Side-chain replacements in a helical minibinder for a Peronospora gag-domain protein

The starting design is a minibinder of 78 residues whose two helices lie along a mostly helical face of its target, a retrotransposon gag domain-containing protein from Peronospora, possibly represented here by a single domain. All structures and outcomes are computed, with the effect of each replacement inferred from a modelled interface and never measured.

Target sequence: MGIHAVSVMLEALNRDVQHATIAKFIQNELDAEREKVALLHQQGSQQAELLREQGAQRFELLRQQQAAAGGSMHSRRPETLKIDIPKYRGVEEDSLLRWFVELDDAIRARRIDDGGMQVAFAQSNLAGRAKTWALGLKLHEPYAFGSLEVFKSRLRQTFELPRAEFRA

Starting binder sequence: SSEEKIVWALIVILMHILIILRQAQEELEERIQNYGISPEEREEAIEILEIFQKNRRILRRLLIKALIKLIELEEEEQ

This is the structural model for those sequences.
Amino acid sequence: MGIHAVSVMLEALNRDVQHATIAKFIQNELDAEREKVALLHQQGSQQAELLREQGAQRFELLRQQQAAAGGSMHSRRPETLKIDIPKYRGVEEDSLLRWFVELDDAIRARRIDDGGMQVAFAQSNLAGRAKTWALGLKLHEPYAFGSLEVFKSRLRQTFELPRAEFRA
Amino acid sequence: SSEEKIVWALIVILMHILIILRQAQEELEERIQNYGISPEEREEAIEILEIFQKNRRILRRLLIKALIKLIELEEEEQ
Repeated sequence: MGIHAVSVMLEALNRDVQHATIAKFIQNELDAEREKVALLHQQGSQQAELLREQGAQRFELLRQQQAAAGGSMHSRRPETLKIDIPKYRGVEEDSLLRWFVELDDAIRARRIDDGGMQVAFAQSNLAGRAKTWALGLKLHEPYAFGSLEVFKSRLRQTFELPRAEFRA
Repeated sequence: SSEEKIVWALIVILMHILIILRQAQEELEERIQNYGISPEEREEAIEILEIFQKNRRILRRLLIKALIKLIELEEEEQ
């Protein structure tokens, strides 16, 4: 459909129908984008799961080696296991999908089972514009992040969809 | 008003560009799916598809702002 056909089609409609038509076009673009983001996230999650399994095997081997070495017996939880992830700054150079994969891996490795603690951990790994946004939203909506999935959804909506032009 | 006409023209142009980008992206995806390409060529094509998607997101966000502005200008005339 060419630019002339778009103009002719819209100009034939009354004002309210014009607004609704443009809004529907926008919604269709958003739905198409969400479908592509979901597919990429699924592919990344499958790869991250494999990496987590390999990391868990290596960690268990190291733990067994430490016990066999005859040092002090390991009676503490492995809370010294430090899996750090890069902080998400909310800039275009940061891959949100890759960050979600790394975040999930860190949460699993640290054995964070409580949903509230998962959200707090995720927020502690935000920086820059993303950190300021999360703090501001929580101050206005104290229960804005009821789960890790809601947190991820709100972050996608803010930094991949409507507000990228406000980076500066 | 002249402001309304300018914003209207912008909306039409943005919709047209988005239609073109959508069609180009779909054609590239179809060709990748239907023809054997090397793993290296596939990686390059994925990077190009990501650029298309990023540009469509930017233009969609501009279109939202333009629509809001159009509605505001129309309300000011009433």

On the binder's first helix, Trp8, Ile11, Val12, Met15, His16, Leu18 and Ile19 cover a largely nonpolar target surface that includes Ile3, Val6, Leu10, Ile22 and Phe25. From the second helix, Leu63, Ile64 and Leu67 gather around the target's Ile22 and Ile26. Salt bridges join binder Arg22 and Arg56 to target Glu29, binder Arg57 and Arg60 to target Glu33, binder Glu29 to target Lys36, and binder Glu74 to target Arg15. Each variant alters the running best, initially this design, and is compared with it.

With p.Arg56Lys/p.Lys65Tyr, predicted affinity falls sharply. Binder Arg56 pairs with target Glu29, whereas Lys65 has no stable partner, and the variant cannot be placed with confidence. Lysine keeps the charge but lacks arginine's reach and broad hydrogen-bonding group, which may matter, although the new tyrosine could also be responsible.

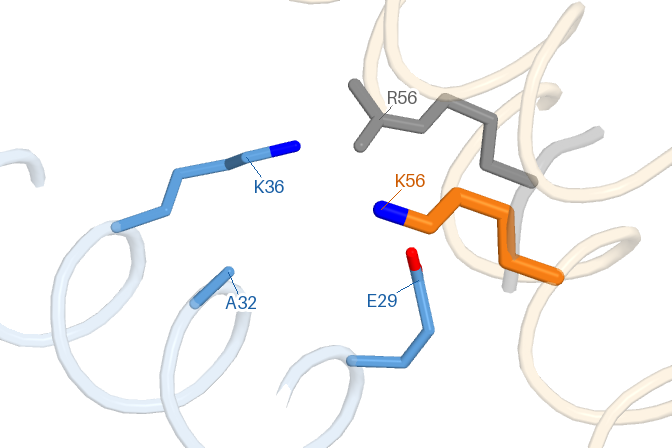
Binder p.Arg56Lys near target Glu29, Ala32 and Lys36, with the old side chain gray, the new one orange and target residues blue. Throughout, dashed lines are the polar contacts of just the one model drawn; the discussion ignores those that don't recur across predictions.

The variant p.Gln23Ala/p.Arg56Ala/p.Arg61Leu/p.Leu67Ile is computed to be strongly unfavorable. No reliable complex emerges. Binder positions 23 and 61 make no lasting contact, so suspicion rests on alanine's inability to bridge to target Glu29 and on isoleucine's different branching where Leu67 fits against target His19, Ile22 and Ala23.

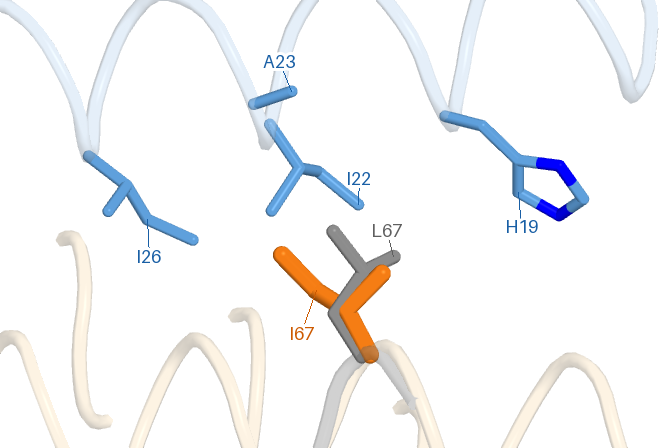
Binder p.Leu67Ile, overlaid on the earlier pose, beside target His19, Ile22, Ala23 and Ile26.

The combination p.Arg57Gln/p.Arg61Lys/p.Leu63Val/p.Leu70Glu is predicted to be very harmful. Its placement is uncertain. Glutamine removes a charge that pairs with target Glu33, and valine shortens a side chain covering target Ile22, Phe25 and Ile26. Either could outweigh the changes at binder positions 61 and 70, which contribute little contact.

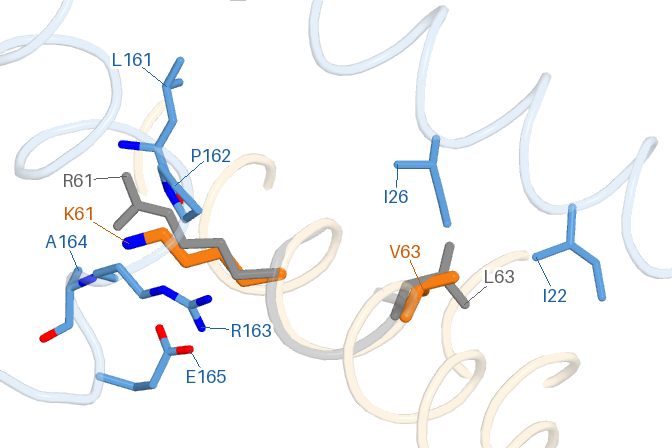
Binder p.Leu63Val/p.Arg61Lys in the earlier pose, with target Ile22, Ile26 and Leu161 through Glu165.

Predicted affinity falls steeply with p.Arg22Asn/p.Arg56Leu. Both binder arginines form salt bridges with target Glu29, and neither new residue is charged. Leaving that carboxylate without these partners plausibly explains why no dependable binding geometry is found.

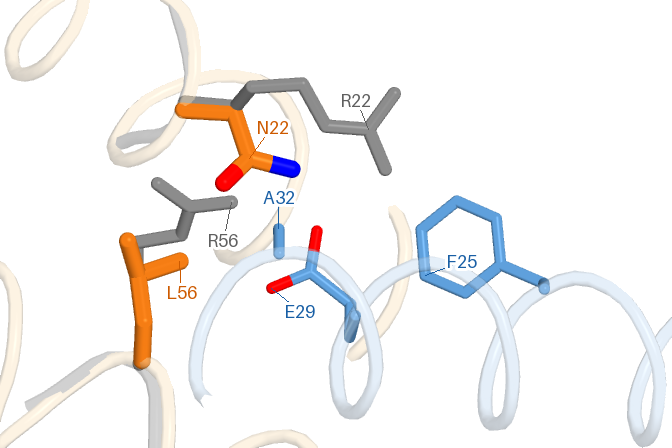
Binder p.Arg22Asn/p.Arg56Leu superposed on the earlier pose, near target Phe25, Glu29 and Ala32.

For p.His16Tyr/p.Arg56Thr/p.Arg61Met/p.Leu67Ile, the computed effect is highly unfavorable. The complex is too uncertain to yield contacts. Binder His16, which touches target Gly2 and Ile3, changes alongside the Arg56 bridge and the Leu67 packing, so this outcome says little about tyrosine itself.

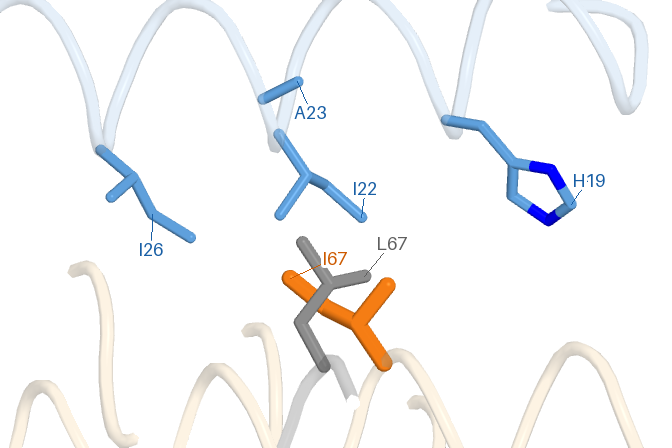
Binder p.Leu67Ile among target His19, Ile22, Ala23 and Ile26.

The pair p.Arg22Lys/p.Arg57Ser is predicted to do substantial harm. Lysine preserves the charge facing target Glu29, but serine is too short and too neutral to reproduce Arg57's packing and ion pair with target Glu33. That loss is a reasonable suspect, though the variant has no trustworthy structure to confirm it.

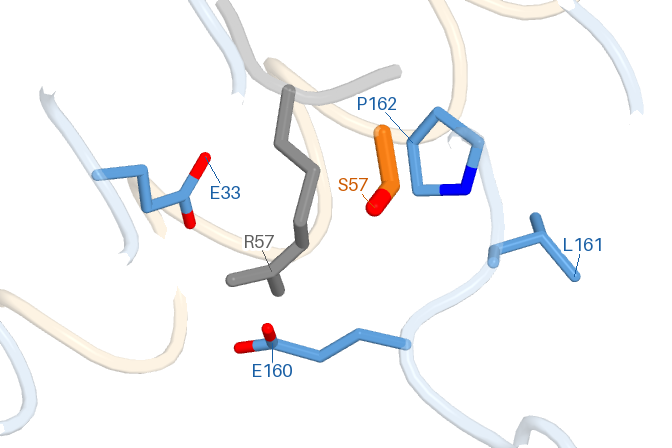
Binder p.Arg57Ser with target Glu33, Glu160, Leu161 and Pro162.

With p.His16Tyr/p.Glu50Leu, predicted affinity rises. Binder Tyr16 still rests against target Gly2 and Ile3, although histidine's hydrogen bond to the Ile3 backbone disappears. Leu50 reaches target Leu40 and His41, where glutamate had no regular contact, and the binder repositions. Added nonpolar burial may explain the gain, but the two effects cannot be separated. This variant becomes the running best.

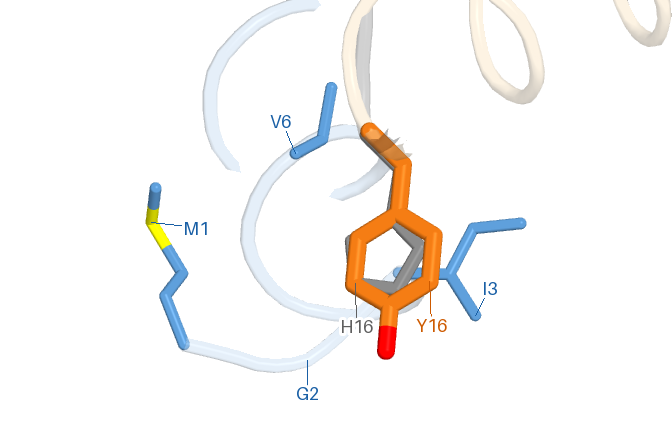
Binder p.His16Tyr in the new pose, beside target Met1, Gly2, Ile3 and Val6.

The replacements p.Trp8Gln/p.Leu63Tyr are computed to be markedly unfavorable. Confidence in the complex is lost. Glutamine withdraws the aromatic surface lying against target Leu10, Glu11 and Gln18, while tyrosine may crowd the space that binder Leu63 occupies beside target Phe25 and Ile26.

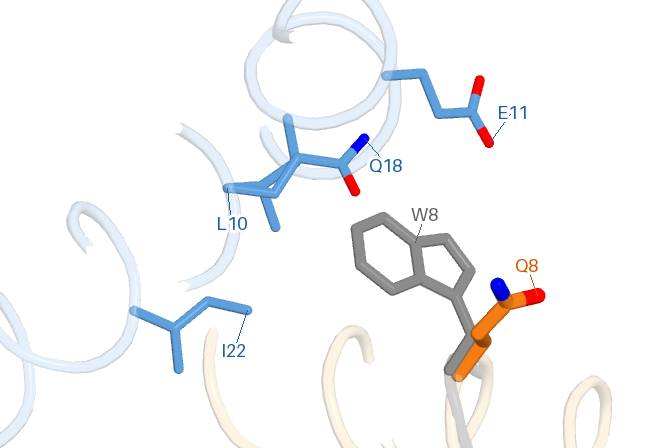
Binder p.Trp8Gln mapped onto the earlier pose, with target Leu10, Glu11, Gln18 and Ile22.

Predicted affinity falls a long way with p.Glu47Asp/p.Leu50Val/p.Arg56Glu/p.Arg60Gln. The binder has no well-defined placement. Glu56 would set a negative charge against target Glu29, and Gln60 gives up the bridge to target Glu33, so electrostatics is a likely cause. The side chains meeting target Ser95 and Leu40 are also shortened.

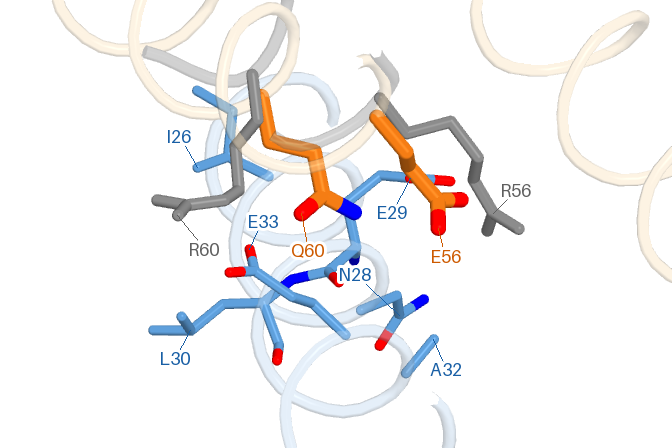
Binder p.Arg60Gln/p.Arg56Glu in the earlier pose, near target Ile26, Glu29, Leu30 and Glu33.

The variant p.Gln25Arg/p.Ile46Leu is predicted to be harmful. Binder Gln25 only grazes target Lys36, and arginine brings a like charge close to it, presumably at a cost. In the altered orientation, Leu46 also lacks the contacts that isoleucine makes with target Leu40, Gln43 and Gly44.

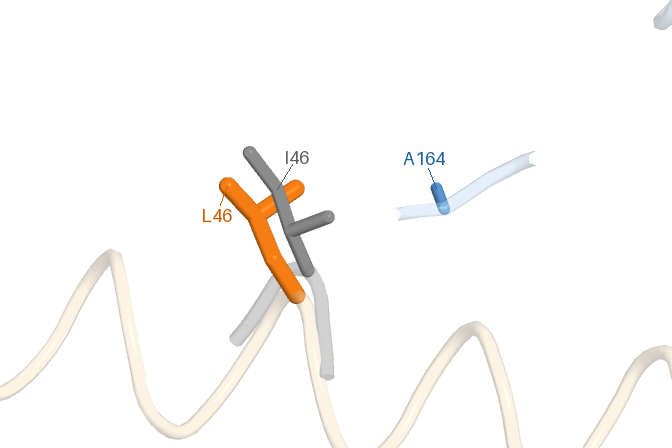
Binder p.Ile46Leu in the new pose, near target Ala164.

A large fall in predicted affinity follows p.Arg42Asp/p.Glu43His/p.Glu44His/p.Glu74Leu. No credible complex is obtained. Leucine cannot maintain binder Glu74's salt bridge to target Arg15 or its hydrogen bond to target His19. At the other end of the helix, the residues touching target Gln47 and Arg98 change too, leaving the cause unresolved.

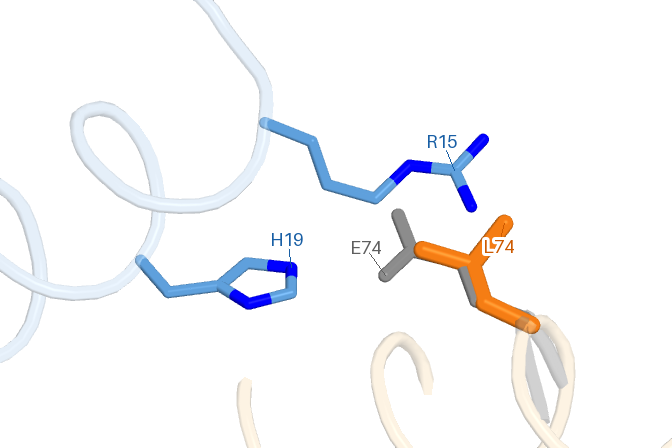
Binder p.Glu74Leu overlaid on the earlier pose, facing target Arg15 and His19.

The pair p.Trp8Phe/p.Ile64Thr is computed to be favorable. Binder Phe8 retains tryptophan's contacts with target Leu10, Glu11 and Gln18, suggesting that a smaller aromatic ring suffices. Thr64 only brushes target Ile26, against which isoleucine was packed. The binder moves, but these contacts do not explain the improvement. Both replacements pass into the running best.

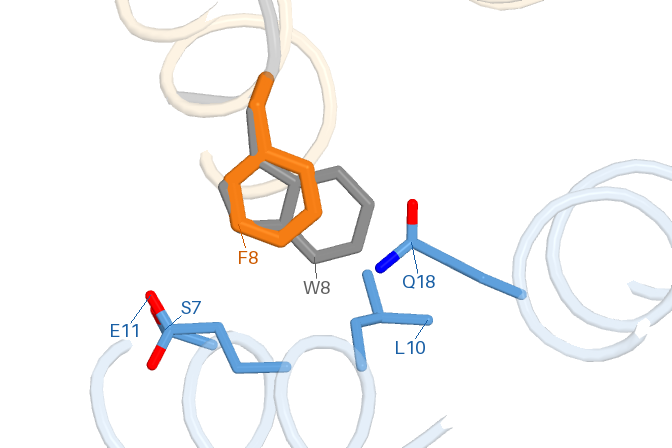
Binder p.Trp8Phe in the new pose, with target Ser7, Leu10, Glu11 and Gln18.

Predicted affinity is essentially unchanged by p.Glu27Arg/p.Leu28Ile/p.Leu50Gln/p.Leu70Ile. Binder positions 27 and 28 remain outside the interface, Gln50 loses what is now only a faint contact with target Leu40, and Ile70 stays marginal. With some rearrangement, Leu63 gains target Ile22 and Phe8 loses target Gln18. These replacements appear harmless, probably because they are peripheral, but are not retained.

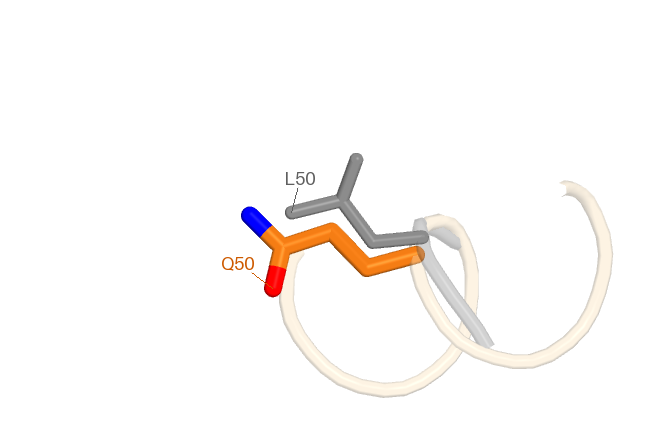
Binder p.Leu50Gln in the new pose, with no target residue near enough to be drawn.

The combination p.Ile19Met/p.Ile46Leu/p.Gln53Met/p.Leu70Tyr is predicted to be helpful. Binder Met19 adds target Val6 to its Phe25 contact. Met53 spreads over target Lys36, Val37, Leu40 and Phe166, where glutamine meets only Lys36. Tyr70 turns a glancing contact into packing against target Gln18 and His19 and hydrogen bonds with Arg15 and Gln18, while Leu46 just reaches target Leu40. As the binder resettles, its Met15 gains Ile22 and its Arg57 gains Phe166, though Phe8 leaves Gln18. Longer side chains appear to fill available space, but none can be credited alone. All four are carried forward.

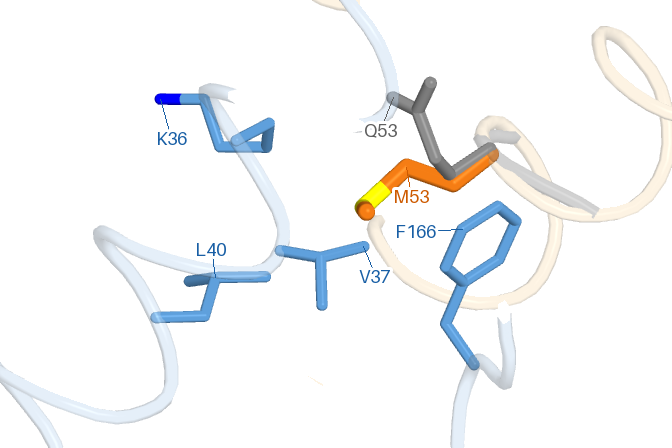
Binder p.Gln53Met in the new pose, against target Lys36, Val37, Leu40 and Phe166.

With p.Gln33Thr/p.Arg57Asn/p.Thr64Tyr/p.Glu74Val, predicted affinity falls heavily. Binder Asn57 loses target Glu33 and Phe166, and Val74 touches target Arg15 and His19 without glutamate's polar bonds. Tyr64 acquires contacts with target Ile26, Gly136, Leu139 and His140, and Thr33 skims Gln43, but the displaced binder loses packing at Met15 and Leu67. The added surface apparently cannot compensate.

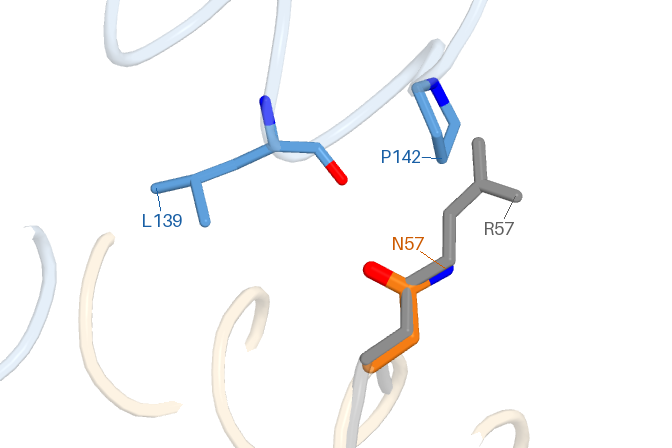
Binder p.Arg57Asn in the new pose, near target Leu139 and Pro142.

The variant p.Glu29Gln/p.Pro39Glu/p.Glu44Gln/p.Arg60His is computed to be severely unfavorable. Binder Gln29 no longer pairs with target Lys36. His60 keeps only target Leu30, surrendering Ile26, Glu29 and the Glu33 bridge, and binder Arg57 leaves Phe166. Since positions 39 and 44 scarcely engage the target, the lost ion pairs and packing seem the likeliest explanation.

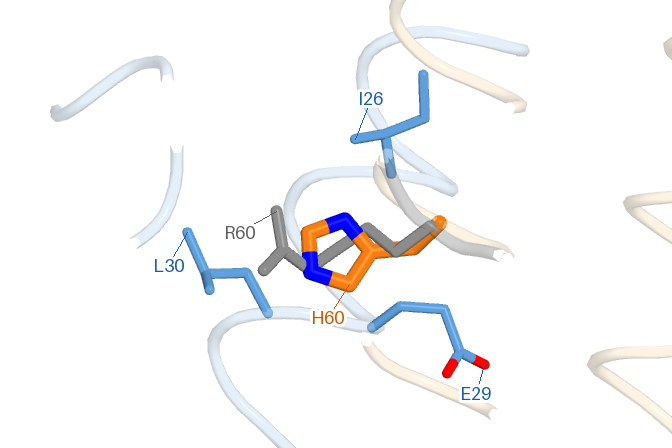
Binder p.Arg60His in the new pose, beside target Ile26, Glu29 and Leu30.

Considerable harm is predicted for p.Glu44Arg/p.Leu63Gln/p.Tyr70Arg/p.Glu74Asp. Binder Asp74 preserves the bonds to target Arg15 and His19, and Arg44 makes no steady contact. Arg70 still hydrogen-bonds to target Gln18 but trades ring packing for a positive charge near Arg15, while Gln63 puts a polar amide against target Phe25 and Ile26. These mismatches may drive the decline, which accompanies a shift separating Met53 from target Val37 and Arg57 from target Phe166.

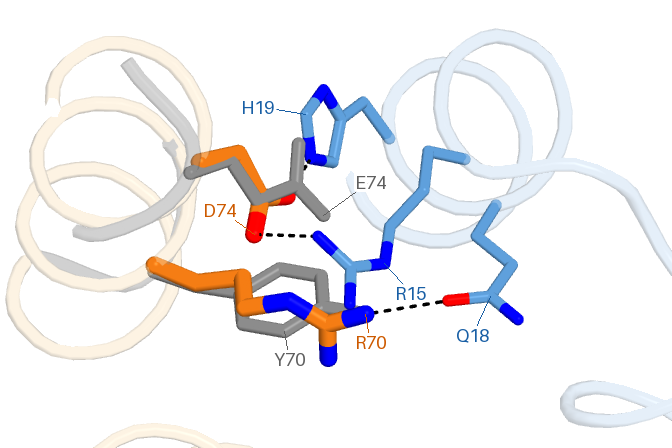
Binder p.Tyr70Arg/p.Glu74Asp in the new pose, with target Arg15, Gln18 and His19.

The best design overall carries p.Trp8Phe/p.His16Tyr/p.Ile19Met/p.Ile46Leu/p.Glu50Leu/p.Gln53Met/p.Ile64Thr/p.Leu70Tyr. Its interface is modelled confidently, and its predicted affinity is far above that of the starting design.

Final binder sequence: SSEEKIVFALIVILMYILMILRQAQEELEERIQNYGISPEEREEALEILLIFMKNRRILRRLLTKALIKYIELEEEEQ

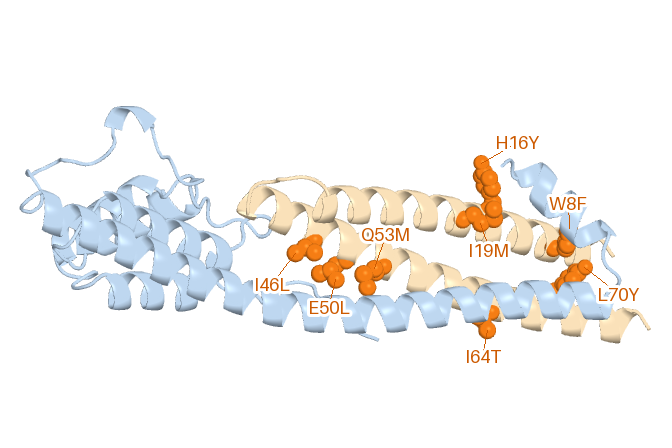
The final complex, with the target pale blue, the binder pale orange and side chains that differ from the start as orange spheres.

The predictions favor a nonpolar core bordered by complementary charges, although no replacement was tested alone. On the binder, this means an aromatic residue at 8 against target Leu10, hydrophobic side chains at 11, 12, 15, 18 and 19 over the patch from target Ile3 to Phe25, and leucines at 63 and 67 around target Ile26. Methionine at 53 suits target Val37, Leu40 and Phe166, and tyrosine at 70 suits target Arg15, Gln18 and His19. Arginines at 56, 57 and 60 face target Glu29 and Glu33, while acidic residues at 29 and 74 meet target Lys36 and Arg15. Every variant altering one of those arginines, or Arg22, fares far worse. The predictions therefore argue against shortening or neutralizing these charged side chains, reshaping the core leucines or making them polar, and placing positive charge beside target Arg15 or Lys36.